# Designing a minibinder against CopG

The target is the CopG protein from Vibrionaceae.

Target sequence: MKSKLAALSFALLSTSVFAASGITYKSPYCGCCKEWVKHMEDNGFEMKSEDHVNMNPIKMKLGIKPELASCHTTVIDGYLFEGHIPASDVKAFLEQKPKLAGLAVPGMPVGSPGMEYGDQKDPYDVVGFSKSGMTVVFNSHNKD

Starting binder: GEDEDEEFYAEYYEWVDEVEDPMKKLLKKILGIDDNMADKFFYKALPIVFKEMKKRAKKLNKKERKRLFIKLMNKIMKKKIKKYLKKKR

Folding the sequences together gives this model.
Amino acid sequence: MKSKLAALSFALLSTSVFAASGITYKSPYCGCCKEWVKHMEDNGFEMKSEDHVNMNPIKMKLGIKPELASCHTTVIDGYLFEGHIPASDVKAFLEQKPKLAGLAVPGMPVGSPGMEYGDQKDPYDVVGFSKSGMTVVFNSHNKD
Amino acid sequence: GEDEDEEFYAEYYEWVDEVEDPMKKLLKKILGIDDNMADKFFYKALPIVFKEMKKRAKKLNKKERKRLFIKLMNKIMKKKIKKYLKKKR
């Protein structure tokens, strides 16, 4: 007779390991980029950085549209993450795997991760984008 | 987007590459701001300039498009400098 052995005992206790790894392209002179990378690491990402004195060829090669461009560009699991995106939104995106190329936070809003200036918090959108240039609002912050 | 937009983006990024460091150095000198704020001013100007370039550049040759880009960047940067100095006072 077939044994009904559902050994679902592999523990979900290892859920503390969110082990997505990524590479961030940034200028060596970008302090806020370093702070954003630390924010990602504090939230369980394994991050590598590559310093490029000129970021614009990198953005062009990866297909980042100029209206979305920010100070750094990150690749995780083949998706693009442009700028100071909260780690929670990156996690949600990677979990949902929408039919998009990535997320962006254009304009480097004050209060986004790595852009903290006292208590000031600019309202901003996290924008999902397609390779063709379509955009949608993925999430919003500091809008009330 | 359309594929011709990607060829325009490549041309645009070539011009951005040329002006980014000089303009950010000038911002830091004029406004007394740090690198992060100079980056913020620069990257906030790009979508405004790009939107205007998409309206006006199709009728222009490459030399005229570059000249228009530089003119628009200077105009937007001057406007942001004025606004920043007004708030600081």
């Amino acid at each position: 007779m077939k044994s009904k052995l559902a050994a679902l005992s592999f523990a979900l206790l290892s859920t503390s390991v969110f082990a997505a790894s990524g590479i961030t392209y940034k200028s060596p002179y970008c302090g806020c980029c370093k702070e954003w990378v630390k924010h990602m690491e504090d939230n369980g990402f394994e991050m590598k950085s590559e310093d490029h004195v000129n970021m614009n060829p990198i953005k062009m090669k990866l297909g980042i549209k100029p209206e979305l461009a920010s100070c750094h560009t990150t690749v995780i699991d083949g998706y693009l993450f442009e700028g100071h995106i909260p780690a929670s939104d990156v996690k949600a995106f990677l979990e949902q795997k929408p039919k998009l190329a990535g997320l962006a936070v254009p304009g480097m809003p004050v209060g986004s991760p790595g852009m903290e200036y006292g208590d000031q918090k600019d309202p901003y959108d996290v924008v999902g984008f397609s390779k063709s240039g379509m955009t949608v609002v993925f999430n919003s912050h500091n809008k009330d | 987007g359309e594929d011709e937009d990607e060829e325009f983006y490549a041309e645009y990024y070539e011009w951005v590459d040329e002006v980014e460091d000089p303009m950010k150095k000038l911002l830091k000198k004029i406004l007394g701001i740090d690198d992060n704020m100079a980056d913020k001013f620069f990257y906030k100007a790009l979508p405004i300039v790009f939107k205007e370039m998409k309206k006006r550049a199709k009728k222009l040759n490459k030399k005229e498009r570059k000249r228009l880009f530089i003119k628009l960047m200077n105009k937007i940067m001057k406007k942001k400098i004025k606004k920043y100095l007004k708030k600081k006072r």

All structures and binding changes here are computed from predicted interfaces, not measured.

## Round 1: K40T/Y43L

Would the K40T/Y43L variant bind the target less well than the starting design, our first template? Yes, it is predicted to bind less well, so the template stays. In the binder's second helix, K40 forms a salt bridge with target D122, hydrogen-bonds to the M108 backbone and lies against V110 and M115. Binder Y43 covers target S70, C71 and M108. The variant cannot be placed reliably, so its contacts are unknown. Short, uncharged threonine is unlikely to replace lysine, but either mutation could be responsible.

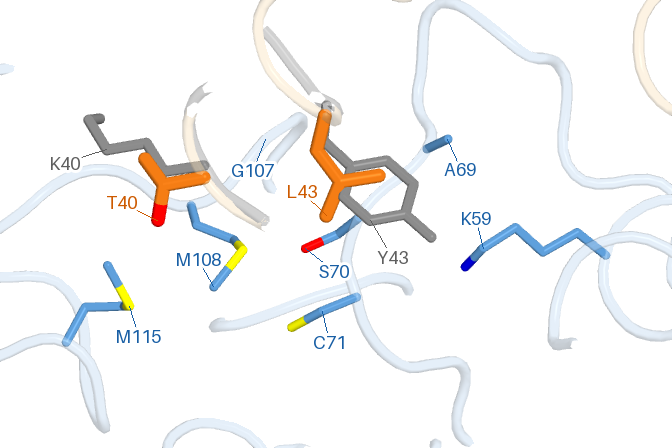
K40T and Y43L near target S70, C71, M108 and M115, with old side chains gray, new ones orange and target residues blue. Here and below, any dashes link polar atoms that lie close in one sampled model; the text counts only contacts that most of the models share.

## Round 2: D35F/N36M

Does D35F/N36M reduce the binder's affinity for the target? Yes, predicted affinity falls sharply, and the pair is dropped. Early in the second helix, D35 only grazes target Y29, while N36 hydrogen-bonds to the backbone of target C32 and touches Y117. This variant has no trustworthy pose. Methionine probably cannot supply that hydrogen bond, though the bulky phenylalanine may also contribute.

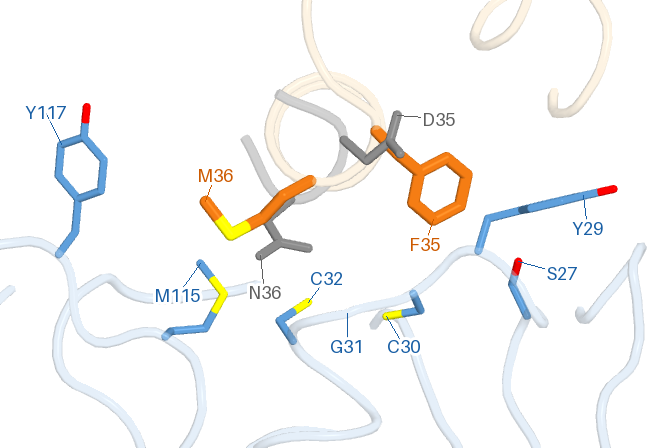
D35F and N36M beside target Y29, C32 and Y117.

## Round 3: K40R

Should K40R be avoided? No, it boosts predicted binding and joins the template. Arginine keeps lysine's salt bridge to target D122, its hydrogen bond to the M108 backbone and its contacts with V110 and M115. Binder V16 and D17 lose some packing against target N56 and N54, so the contacts alone do not explain the gain. Arginine's broad, flat charged tip may make the same interactions more favorably.

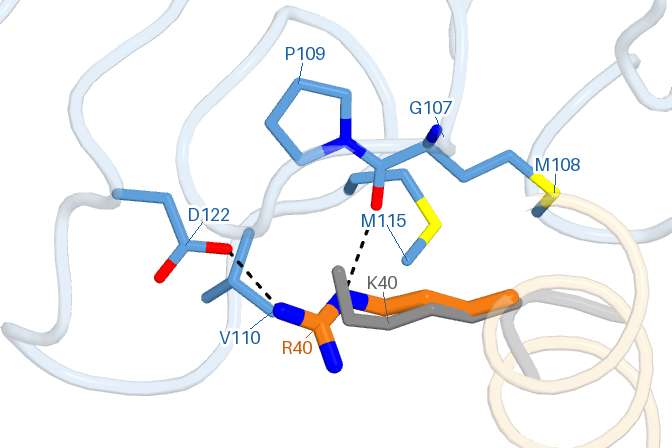
K40R among target M108, V110, M115 and D122.

## Round 4: Y9G/D39S

Is Y9G/D39S a gain, a loss or a wash? A predicted wash, leaving the template unchanged. Glycine gives up the contacts that Y9, in the first helix, makes with target K65 and P66. In the second helix, serine touches target M108 as D39 did. Binder Y13 and M37 pick up target I64 and V110, respectively, which may compensate. Neither original side chain appears essential.

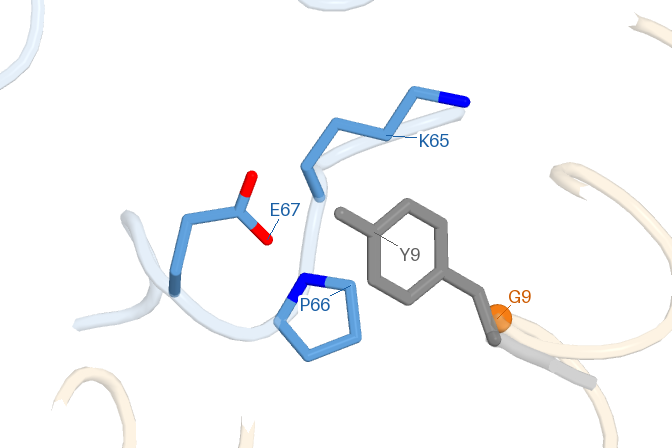
Y9G next to target K65, P66 and E67.

## Round 5: Y9F/Y13V

Would Y9F/Y13V bind less well than the template? Yes, modelled binding weakens, and the pair is set aside. F9 preserves the contacts with target K65 and P66. One helical turn along, Y13 spans target N56, K59, M60 and P66 and hydrogen-bonds to the I64 backbone, whereas V13 reaches only N56 and M60. Losing tyrosine's reach and hydroxyl at 13 is the likelier cause, although it is not tested alone.

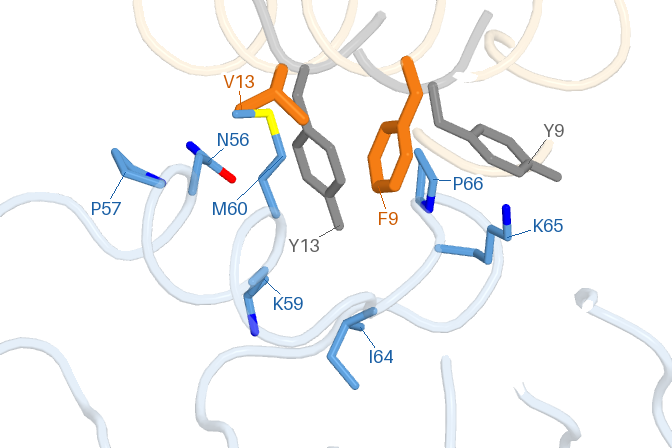
Y9F and Y13V facing target N56, K59, M60, I64 and P66.

## Round 6: R40H

Does R40H reduce affinity? Yes, it lowers computed affinity, so R40 stays. Histidine retains the hydrogen bond to the target's M108 backbone and the V110 contact, but loses the D122 salt bridge and the packing against M108 and M115. Other contacts shift too, including loss of binder E20's hydrogen bond to target N56. Shorter and mostly uncharged, histidine seems ill-suited to a site that favors a long, positive side chain.

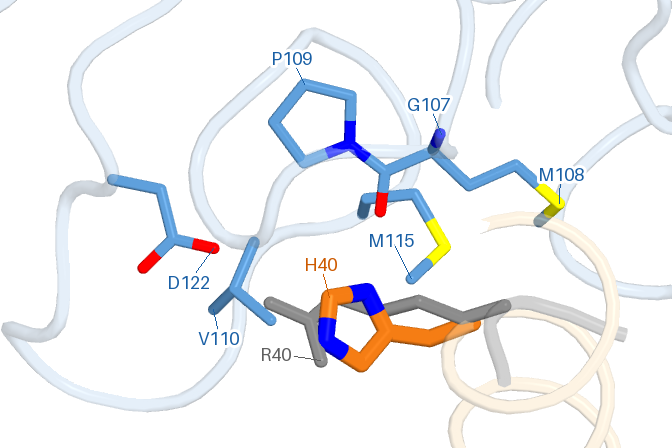
R40H with target M108, V110, M115 and D122.

## Round 7: Y43A

Should Y43A be avoided? Not necessarily; it is predicted to be neutral, though the template keeps tyrosine. In the template, Y43 lies across target A69, S70, C71 and M108 and hydrogen-bonds to the S70 backbone. Alanine touches just G107 and M108. The contacts do not explain why so much can go at so little cost. The result also points suspicion in round 1 toward K40T, although leucine at 43 may behave differently from alanine.

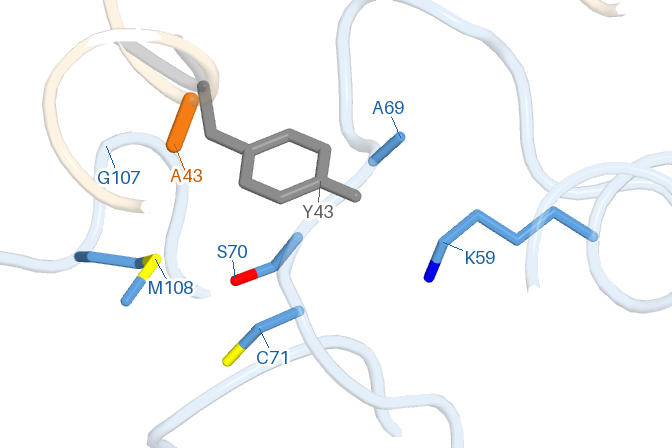
Y43A near target A69, S70, C71, G107 and M108.

## Round 8: V16I/N36D

What does V16I/N36D bring: gain, loss or wash? A predicted gain, and both mutations enter the template. In the first helix, I16 brushes target N56 as valine did, and now P66 as well. D36 keeps the hydrogen bond to the target's C32 backbone and adds one to G31. Elsewhere, binder Y13 gains target I64, while binder D34 and P47 lose interactions with target Y117 and E67. A carboxylate accepts hydrogen bonds well from backbone NH groups, making N36D a plausible source, but the two mutations are not separated.

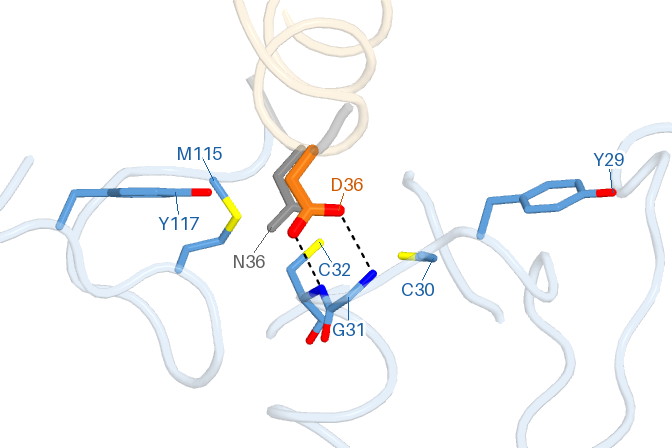
N36D beside target C30, G31 and C32.

## Round 9: Y9R/Y12F

Would Y9R/Y12F bind less well than the template? No, it is expected to bind about as well, and the template stands. R9 still touches target K65 and P66 and forms a salt bridge with E67, but it brings a positive charge close to K65, and binder K54 loses its own bridge to E67. Nearby in the first helix, F12 sits more firmly against target P66 than tyrosine did. These effects may cancel.

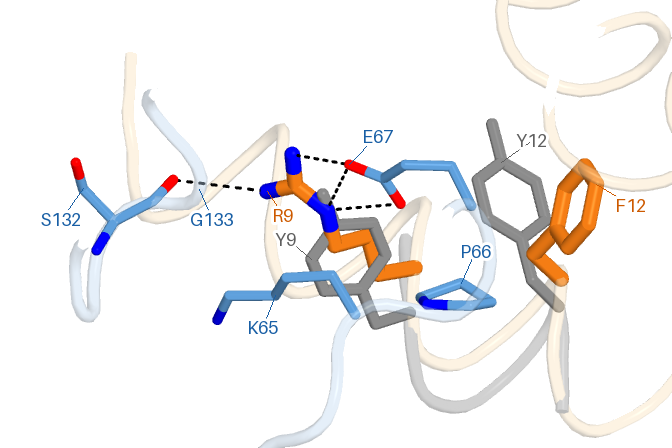
Y9R and Y12F near target K65, P66 and E67.

## Round 10: D35G

Does D35G reduce affinity? No, predicted affinity holds, and D35 is retained. Glycine loses a faint contact with target Y29, while binder I16 settles against target P66. Aspartate appears dispensable here, which suggests that round 2 suffered from phenylalanine's bulk or from N36M.

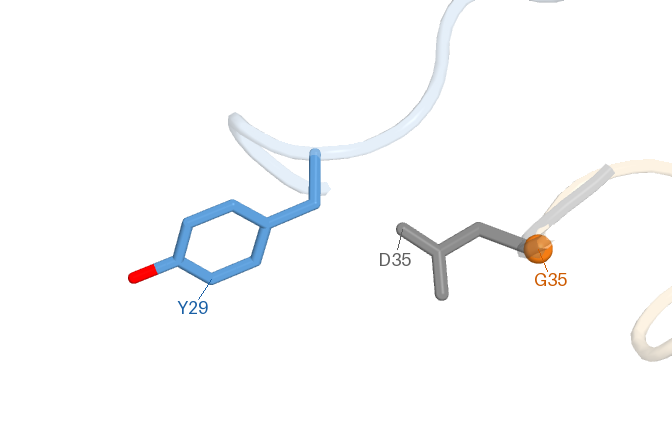
D35G beside target Y29.

## Round 11: Y13S/Y43F

Should Y13S/Y43F be avoided? Yes, predicted binding drops steeply, and the template stays. S13 hydrogen-bonds to the backbone of target N56, but forfeits tyrosine's packing across the patch from N56 to P66 and its bond to the I64 backbone. F43 keeps target A69, S70 and C71 and loses M108. Since even alanine is tolerated at 43, and round 5 also suffers when Y13 shrinks, Y13S is probably the main cause.

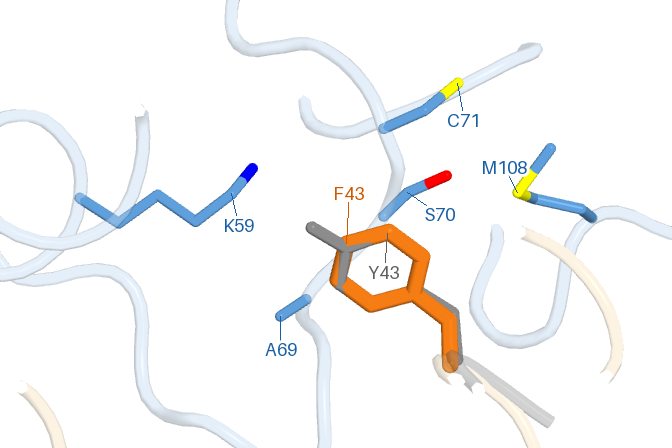
Y43F against target A69, S70, C71 and M108.

## Round 12: Y9W/M37W

Gain, loss or wash for Y9W/M37W? The model predicts a wash, so neither is kept. W9 adds target G63 to the K65 and P66 contacts. In the second helix, W37 adds target V110 to methionine's contact with Y117. The larger rings touch more surface without apparent benefit, perhaps because they do not fit it snugly.

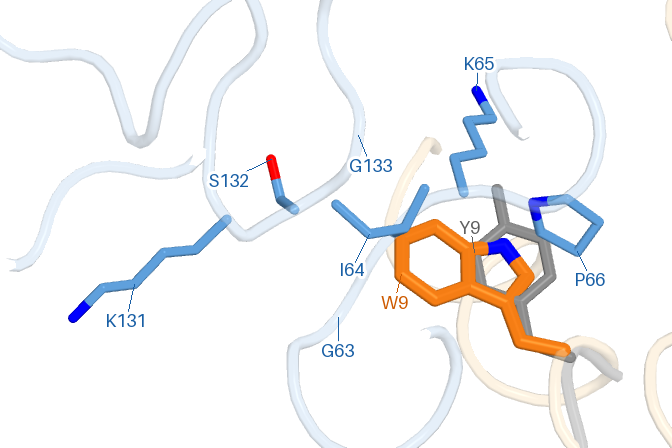
Y9W near target G63, K65 and P66.

## Round 13: E2I/L46F

Would E2I/L46F bind less well than the template? Yes, computed binding is weaker, and both are discarded. Position 2, in the binder's opening loop, has no lasting target contact with either residue. In the second helix, L46 skims target P66, E67 and A69, but F46 skims only P66. Binder Y13 loses target I64, binder R40 loses target M115, and binder K54 loses its salt bridge to target E67. The rigid ring may disturb how the helices sit, although E2I cannot be ruled out.

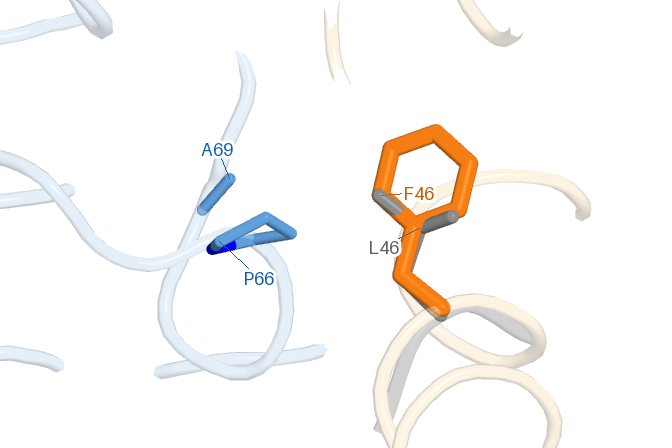
L46F beside target P66 and A69.

## Round 14: Y9W/A10V

Does Y9W/A10V reduce affinity? No, modelled affinity stays about level, and the template is unchanged. W9 now touches target M60 and P66, giving up K65, which binder Y13 picks up. Next door in the first helix, V10 meets target M60 as lightly as alanine did. The extra bulk seems only to redistribute contacts.

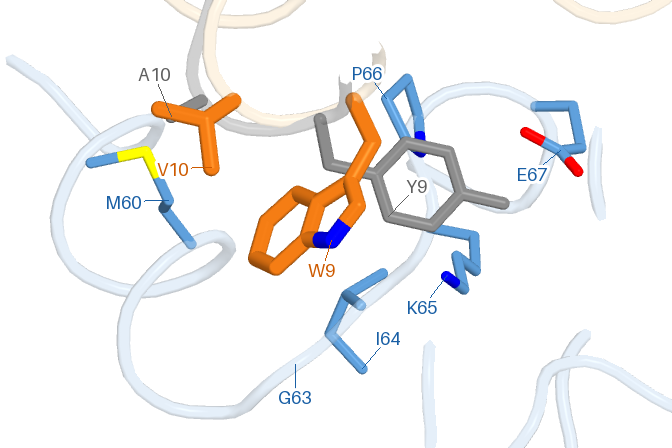
Y9W and A10V near target M60, K65 and P66.

## Round 15: Y9L/P47R

Should Y9L/P47R be avoided? No, it improves predicted binding and becomes the template. L9 touches target G63 as well as K65 and P66, and binder I16 firms up against P66. In the second helix, P47 hardly reached target E67, whereas R47 hydrogen-bonds to its backbone and lies against both E67 and P106. Replacing proline may also steady the helix. The tolerance of position 9 so far makes P47R the likelier contributor, though neither is tested alone.

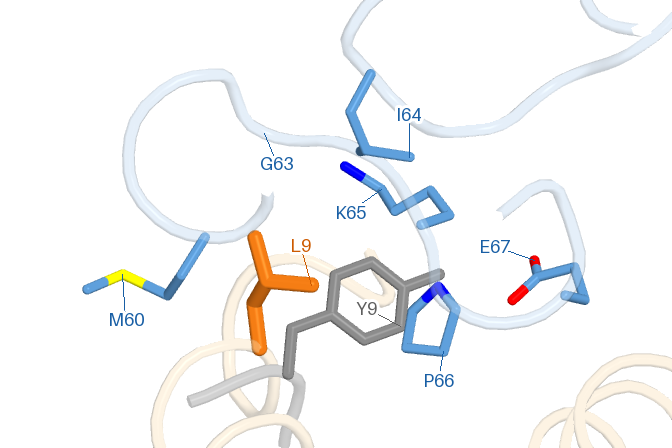
Y9L facing target G63, K65 and P66.

## Round 16: Y12Q

Is Y12Q a gain, a loss or a wash? A wash in the predictions, so Y12 stays. Glutamine rests against target P66 just as tyrosine does, suggesting that this first-helix contact does not need an aromatic ring.

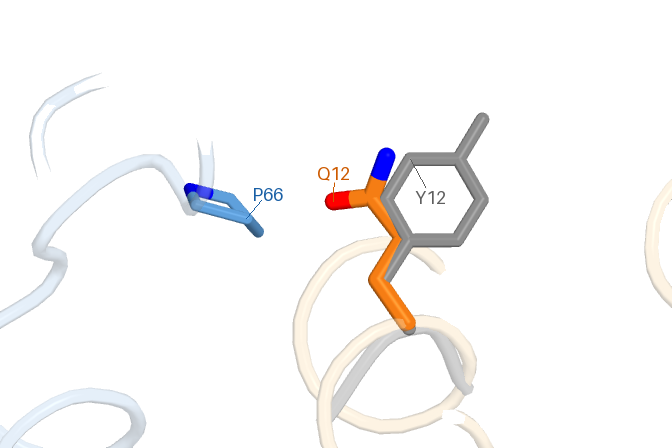
Y12Q against target P66.

## Round 17: L85K

Would L85K bind less well than the template? No, predicted binding is much the same, and it is not adopted. Position 85 lies in the third helix, where neither leucine nor lysine makes a persistent target contact. The added charge presumably sits too far away to matter.

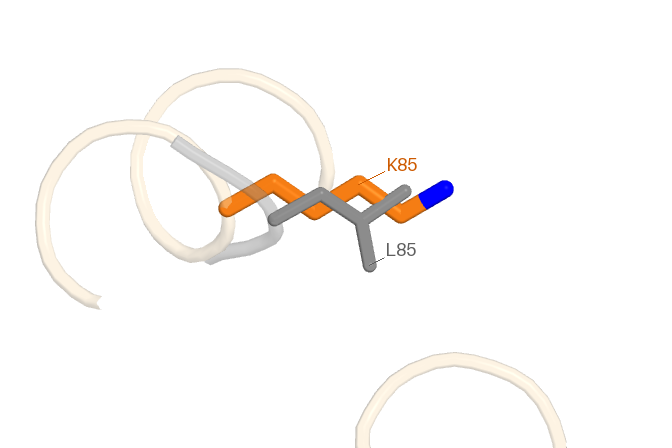
L85K, with no target residue close enough to show.

## Round 18: A10K/I70L

Does A10K/I70L reduce affinity? No, computed affinity is about the same, and the template stands. K10 makes fuller contact with target M60 than alanine did, probably through its long hydrocarbon stem, but without evident benefit. Position 70, in the third helix, stays off the interface with either residue.

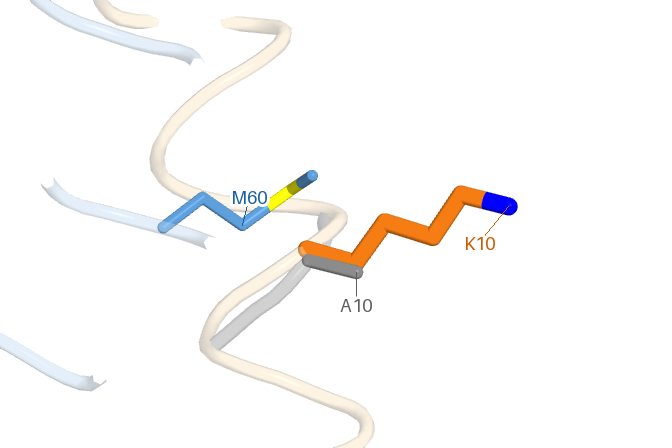
A10K beside target M60.

## The resulting design

The best design is the template from round 15, carrying Y9L, V16I, N36D, K40R and P47R. It is predicted to bind far better than the starting design, and its interface is modelled with confidence.

Final binder: GEDEDEEFLAEYYEWIDEVEDPMKKLLKKILGIDDDMADRFFYKALRIVFKEMKKRAKKLNKKERKRLFIKLMNKIMKKKIKKYLKKKR

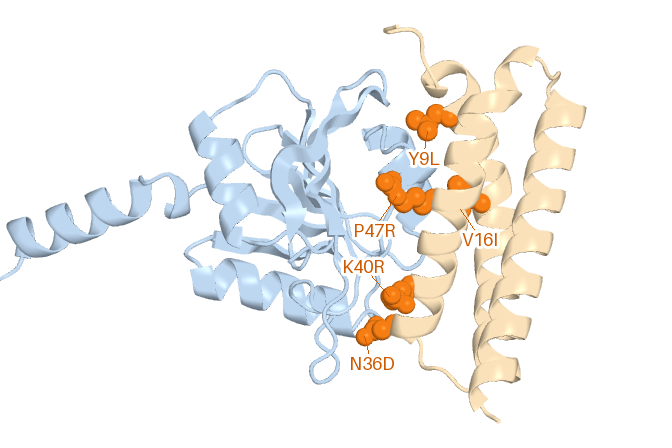
The final complex, with the target pale blue, the binder pale orange and the changed side chains as orange spheres.

## What CopG wants from a binder

The predictions favor an interface carried by the binder's first two helices. In the first, they favor tyrosine at 13, spanning target N56, K59, M60 and P66 and hydrogen-bonding to the I64 backbone. Binder I16 adds hydrophobic contact with P66, while binder D17 and E20 supply polar partners for the target's N54 and N56.

In the second helix, position 40 calls for a long, positive side chain, preferably arginine, reaching target D122 and the M108 backbone. Aspartate at 36 suits the target backbone around C32, and arginine at 47 suits E67 and P106, although each arrived with a partner mutation. Binder F50 and K54 complete the contacts around target P66 and E67.

Positions 9, 10, 12, 35, 37, 39 and 43 accept at least some substitutions, and extra contact there does not reliably help. The third-helix changes make little difference. The predictions argue against small residues at 13 and short, uncharged ones at 40. With less certainty about the individual mutations, they also disfavor large hydrophobic residues at 35 and 36 together, and phenylalanine at 46.